The target is an excisionase from Mycobacteriaceae, or possibly one domain of it.

Target sequence: MNPADFDRITVVLAELDRDGIRTPTYETVLRWAKVGKVRAVNVGANRFLVHRNDVRGMVTPKPLAGGAA

Starting design, a helical minibinder of 93 residues: MSEEERRRERRREALKRYKAYSKRHKEFLKKVEEFKRKKKAGKASKKEYLALAKEGEELQGEIMRILHMLDASVEVKDKALDEYYKIGDELAA

The site on the target combines helical residues (Thr10, Val11, Ala14, Tyr26, Glu27, Leu30, Lys34), loop residues (Arg8, Thr23 to Thr25, Ala45, Asn46) and the strand residues Gly44 and Arg47. None of these binders was made or tested; all structures and binding effects are predictions. Each mutant carries mutations to the best binder so far, the incumbent.

## Mutant 1: positions 62 and 68

In helix 2, glutamate 62 goes to alanine and histidine 68 to lysine. Neither has contacts to compare, since the starting design cannot be placed reliably on the target. The pair is predicted to strengthen binding greatly, and this mutant becomes the incumbent. Lys68 hydrogen-bonds to the backbone of target Thr23, while Ala62 makes no lasting contact. Lysine's reach may help, as may removing an acid, but the two effects cannot be separated.

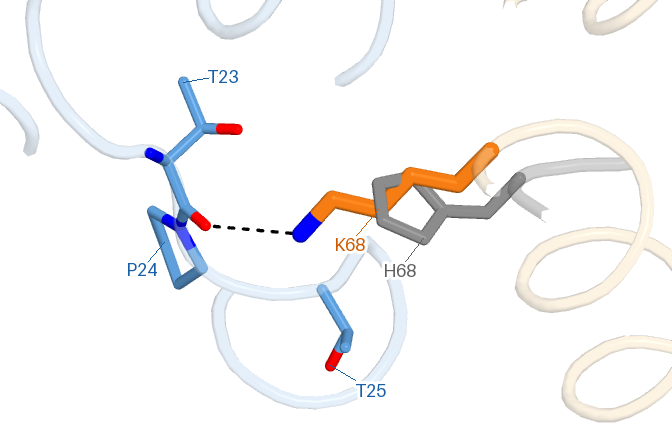
Histidine 68 (gray) to lysine (orange), with target Thr23, Pro24 and Thr25 in blue. These views use one predicted model apiece and draw its polar contacts as dashes; only those that persist from model to model count as bonds in the text.

## Mutant 2: positions 88 and 89

Glycine 88 to tryptophan and aspartate 89 to glutamate change two helix 3 residues that graze target Ala45. The calculation strongly disfavors the pair, and the incumbent stays. No dependable binding mode emerges, so there are no contacts to explain the result.

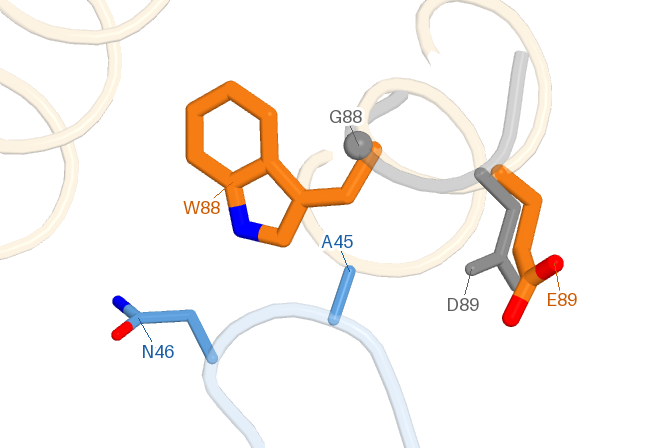
Glycine 88 to tryptophan and aspartate 89 to glutamate, overlaid on the incumbent's pose by target Ala45 and Asn46.

## Mutant 3: positions 60, 65 and 68

Glutamine 60 goes to isoleucine, arginine 65 to histidine and lysine 68 to tyrosine. Gln60 brushes target Tyr26, Leu30 and Asn46, Arg65 forms a salt bridge with target Glu27, and Lys68 holds the target backbone. Predicted binding is sharply reduced. The binder's position becomes uncertain, perhaps because two rings cannot stand in for long, flexible cations.

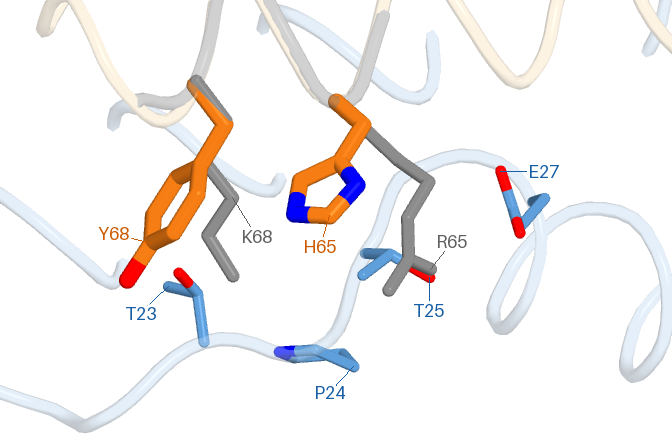
Lysine 68 to tyrosine and arginine 65 to histidine, overlaid on the incumbent's pose near target Thr23 and Glu27.

## Mutant 4: positions 60, 63 and 65

Here glutamine 60 goes to valine, isoleucine 63 to leucine and arginine 65 to glutamate. Gln60 touches the target lightly, Ile63 has no regular partner there, and Arg65 pairs with target Glu27. The set is predicted to weaken binding severely. The complex is unresolved, though repulsion between Glu65 and the target's acid is a reasonable suspect.

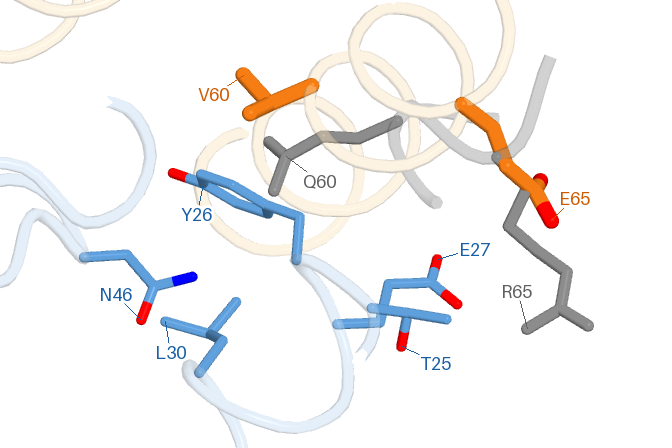
Glutamine 60 to valine and arginine 65 to glutamate, with target Tyr26, Glu27 and Leu30.

## Mutant 5: positions 74, 78 and 88

The mutations are valine 74 to histidine, aspartate 78 to threonine and glycine 88 to valine. Val74 and Asp78 both rest against target Thr10; Asp78 also hydrogen-bonds to it and pairs with target Arg8. Gly88 skims target Ala45. This mutant is heavily disfavored by the calculation. It has no settled pose, plausibly in part because neutral threonine cannot keep the salt bridge.

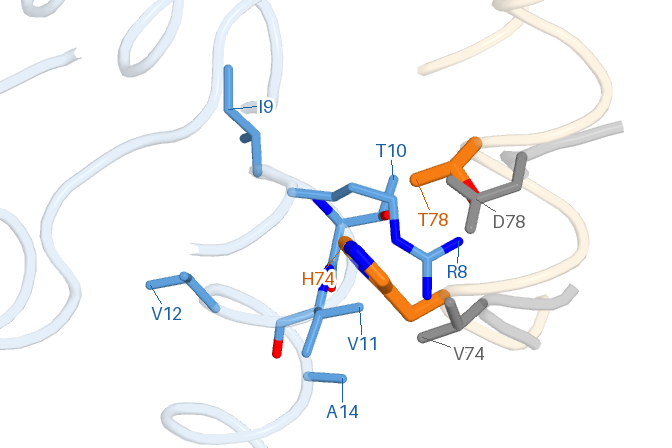
Valine 74 to histidine and aspartate 78 to threonine, overlaid on the incumbent's pose beside target Arg8, Thr10 and Val11.

## Mutant 6: positions 57, 74 and 85

Glutamate 57 goes to asparagine, and valine 74 and tyrosine 85 both to glutamate. Glu57 bridges to target Lys34, Val74 meets target Thr10, and Tyr85 hydrogen-bonds to target Tyr26 while lying against target Arg47. Predicted binding falls steeply. No reliable interface remains, probably reflecting a lost ion pair, charges at two packing positions, or both.

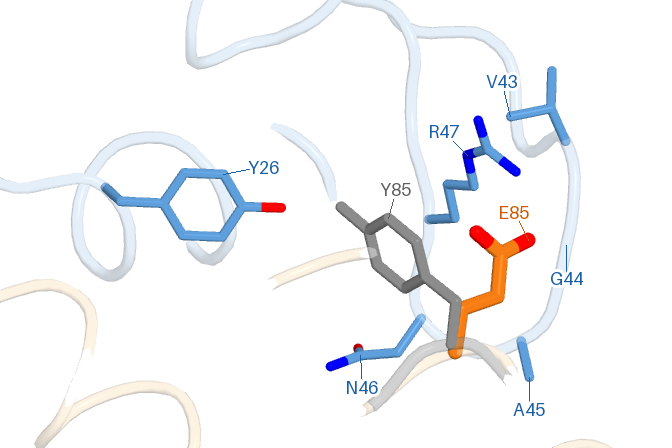
Tyrosine 85 to glutamate, overlaid on the incumbent's pose with target Tyr26 and Arg47.

## Mutant 7: positions 64, 68 and 89

Methionine 64 to lysine comes with lysine 68 to threonine and aspartate 89 to leucine. On the target, Met64 leans on Tyr26, Lys68 bonds to Thr23, and Asp89 just reaches Ala45. The calculation strongly disfavors the combination. The docking is indeterminate; likely costs include poorer nonpolar packing at 64 and shorter reach at 68.

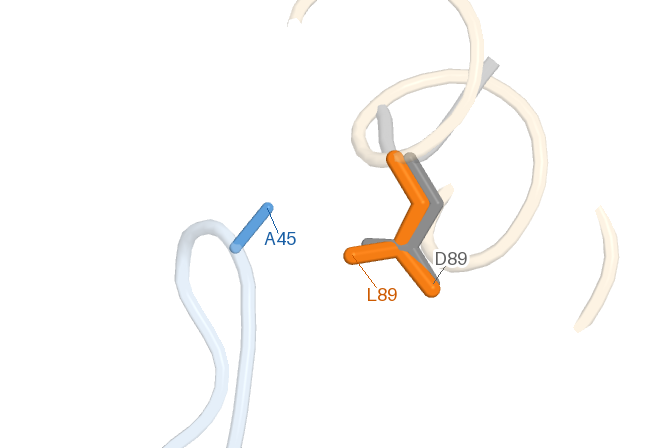
Aspartate 89 to leucine, overlaid on the incumbent's pose next to target Ala45.

## Mutant 8: positions 60, 65 and 68

Glutamine 60 goes to valine, arginine 65 to glutamate and lysine 68 to threonine. These residues supply, respectively, glancing contacts, the bridge to target Glu27 and the bond to target Thr23. Predicted binding is greatly reduced, with no trustworthy pose. The two mutations shared with mutant 4 are suspect, although neither is tested alone.

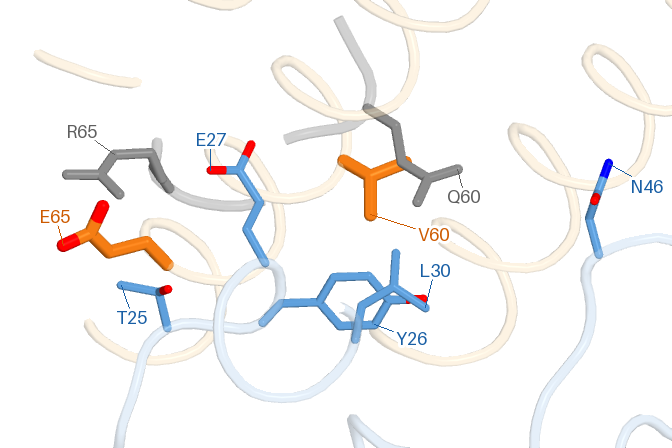
Glutamine 60 to valine and arginine 65 to glutamate, near target Tyr26, Glu27 and Asn46.

## Mutant 9: positions 57, 60 and 78

Next are glutamate 57 to asparagine, glutamine 60 to valine and aspartate 78 to glutamate. The old acids pair with target Lys34 and Arg8, while Gln60 makes only light contact. Together the mutations are predicted to weaken binding greatly. The binder is no longer clearly placed. Asn57 lacks the charge for a salt bridge, and Glu78 may be too long for aspartate's niche.

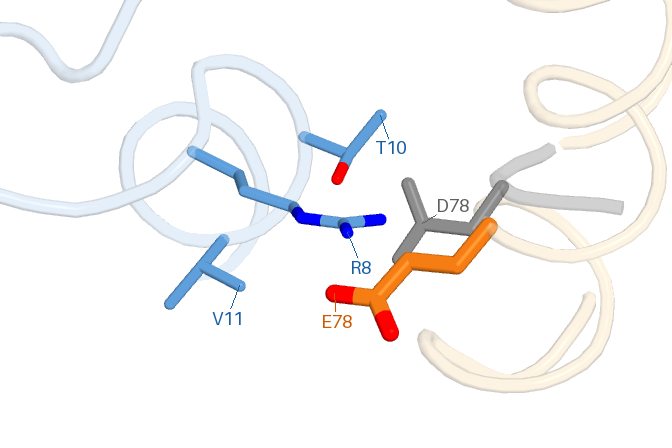
Aspartate 78 to glutamate, with target Arg8, Thr10 and Val11.

## Mutant 10: positions 49, 88 and 89

Tyrosine 49 goes to lysine, glycine 88 to tryptophan and aspartate 89 to glutamate. Tyr49, in helix 2, has no persistent target contact, and the other two graze target Ala45. Predicted binding is greatly improved, making this the new incumbent.

Trp88 lies against target Ala45 and Asn46, and Glu89 hydrogen-bonds to the Ala45 backbone. The broad indole and longer acid seem to reach a loop that their predecessors only brush. Elsewhere, Gln60 gains a hydrogen bond to target Glu27 as Arg65 loses its salt bridge there.

Only Lys49 distinguishes this design from mutant 2, so it is decisive in this background, yet it has no stable contact with the target. An effect on the binder's fold or overall charge is possible, but the contacts do not explain it.

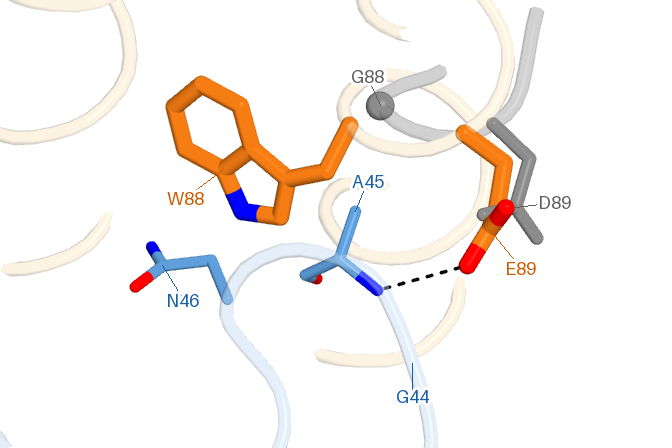
Aspartate 89 to glutamate and glycine 88 to tryptophan, with target Gly44, Ala45 and Asn46.

## Mutant 11: positions 68 and 85

Lysine 68 goes to aspartate and tyrosine 85 to phenylalanine. The old side chains hydrogen-bond to target Thr23 and Tyr26, respectively, and Tyr85 also contacts target Arg47. Predicted binding is reduced. Phe85 still rests on Arg47 but has no hydroxyl for Tyr26, Asp68 makes no sustained contact, and Gln60 loses its bond to target Glu27. The missing hydrogen bonds probably account for the decline.

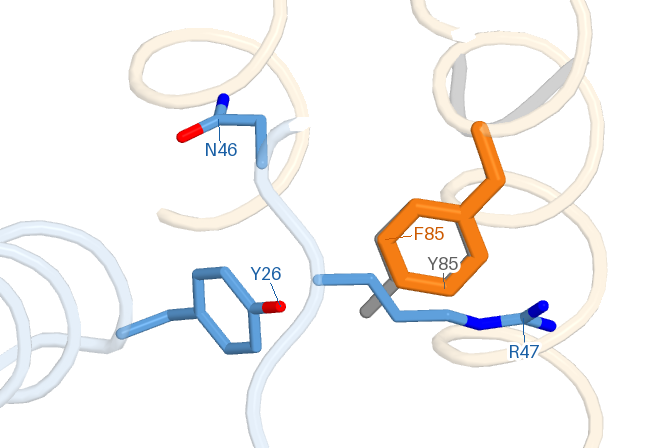
Tyrosine 85 to phenylalanine, with target Tyr26, Asn46 and Arg47.

## Mutant 12: positions 74, 85 and 88

Valine 74 goes to asparagine, tyrosine 85 to glutamate and tryptophan 88 to threonine. On the target, Val74 now covers Thr10 and Val11, Tyr85 engages Tyr26 and Arg47, and Trp88 covers Ala45 and Asn46. The mutant is strongly disfavored by the calculation. It finds no definite pose, presumably because helix 3 gives up so much packing surface.

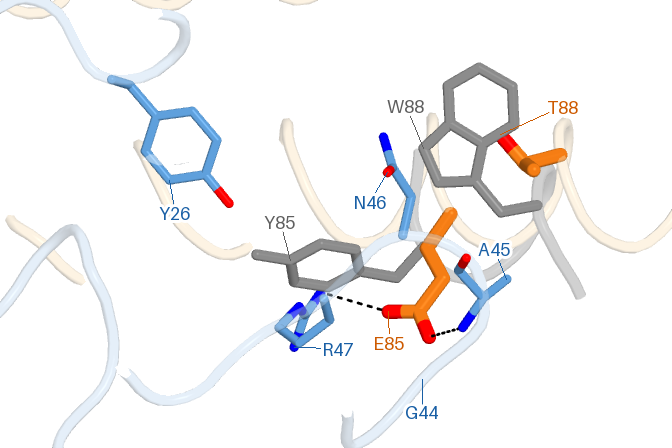
Tyrosine 85 to glutamate and tryptophan 88 to threonine, with target Tyr26 and Gly44 to Arg47.

## Mutant 13: positions 78 and 89

Aspartate 78 to asparagine alters the partner of target Arg8 and Thr10, and glutamate 89 to aspartate alters that of the target's Ala45 backbone. These mutations are predicted to weaken binding sharply. Asn78 keeps the Thr10 hydrogen bond and touches Arg8 without a salt bridge, while Asp89 only skims target Ala45 and Arg47. The binder shifts, and Gln60 and Val74 lose their hold on target Glu27 and Thr10. Charge at 78, length at 89, or both appear to matter.

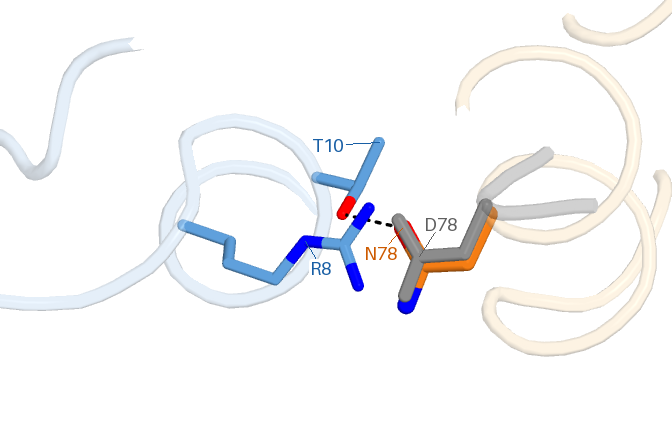
Aspartate 78 to asparagine, with target Arg8 and Thr10.

## Mutant 14: positions 57 and 61

Glutamate 57, paired with target Lys34, goes to arginine, as does glycine 61, which lightly touches target Glu27. Predicted binding drops far below the incumbent's. No clear complex forms in the model; Arg57 may repel the lysine, and Arg61 may not fit.

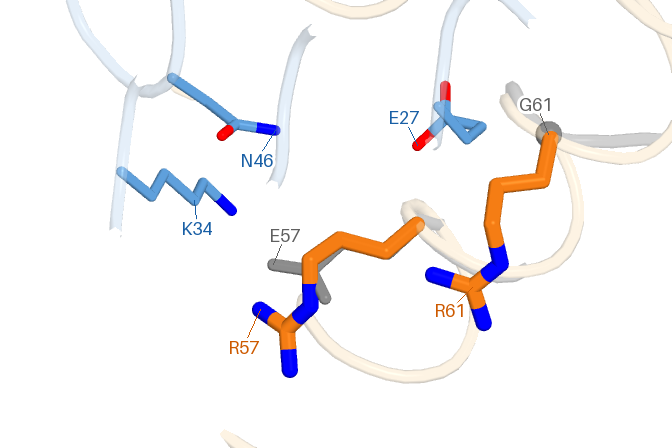
Glutamate 57 and glycine 61 to arginine, overlaid on the incumbent's pose with target Glu27, Lys34 and Asn46.

## Mutant 15: positions 68, 81 and 92

Lysine 68 goes to alanine, leucine 81 to glutamate and alanine 92 to serine. Lys68 bonds to target Thr23, Leu81 sits against target Tyr26, and Ala92 brushes target Ala45. The calculation disfavors this set by a wide margin and leaves the pose in doubt. A carboxylate is probably a poor substitute for leucine against a ring, and alanine's side chain cannot hydrogen-bond.

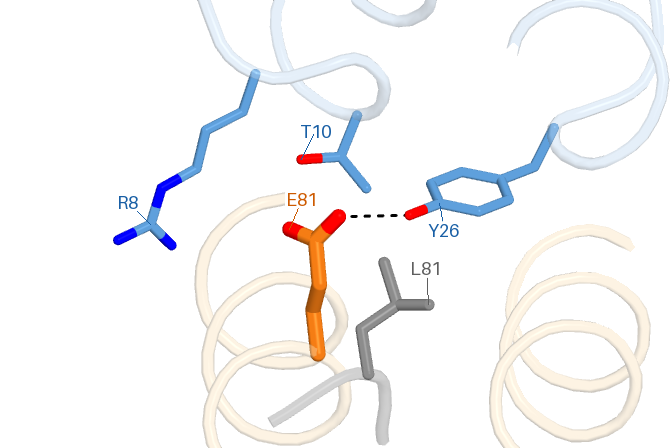
Leucine 81 to glutamate, with target Arg8, Thr10 and Tyr26.

## Mutant 16: positions 61 and 88

Glycine 61, close to target Glu27, goes to tyrosine, and tryptophan 88, lying on target Ala45 and Asn46, to asparagine. Predicted binding is much reduced. The binder cannot be positioned with confidence, which could reflect crowding at 61 or lost packing at 88.

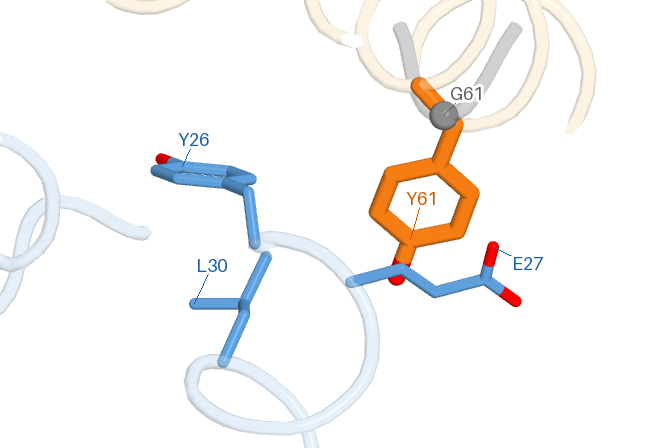
Glycine 61 to tyrosine, with target Tyr26, Glu27 and Leu30.

## What the predictions favor

The best design overall is mutant 10, predicted to bind far better than the start. It carries Lys49, Ala62, Lys68, Trp88 and Glu89.

Final sequence: MSEEERRRERRREALKRYKAYSKRHKEFLKKVEEFKRKKKAGKASKKEKLALAKEGEELQGAIMRILKMLDASVEVKDKALDEYYKIWEELAA

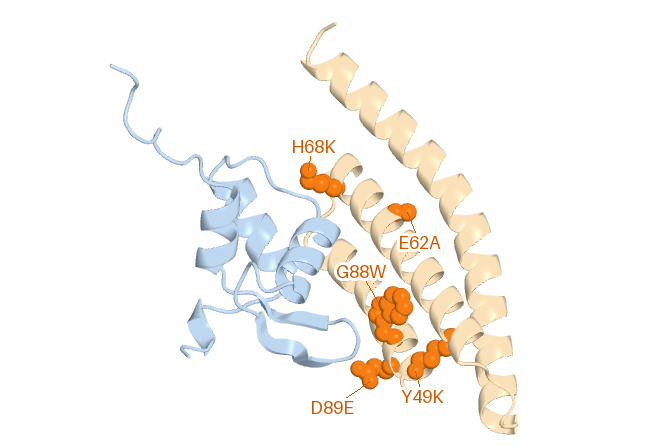
The final complex, with the target pale blue, the binder pale orange and side chains that differ from the start as orange spheres.

Binder helices 2 and 3 carry the interface, though each position's preference is inferred from grouped mutations. The predictions favor nonpolar Met64 and Leu81 against target Tyr26, Val74 against target Thr10 and Val11, and a large aromatic at 88 over target Ala45 and Asn46. Tyrosine at 85 offers both a ring for target Arg47 and a hydroxyl for target Tyr26.

Around this packing, they favor Glu57 and Asp78 opposite target Lys34 and Arg8, and Gln60 as a donor to target Glu27. The long side chains of Lys68 and Glu89 reach the target backbone at Thr23 and Ala45. The Trp88 and Glu89 pair is favored with lysine at 49, but not with tyrosine. The calculations argue against removing or reversing the interface charges, putting charged or small polar groups at packing positions, shortening the residues that reach the backbone, and adding bulk at Gly61.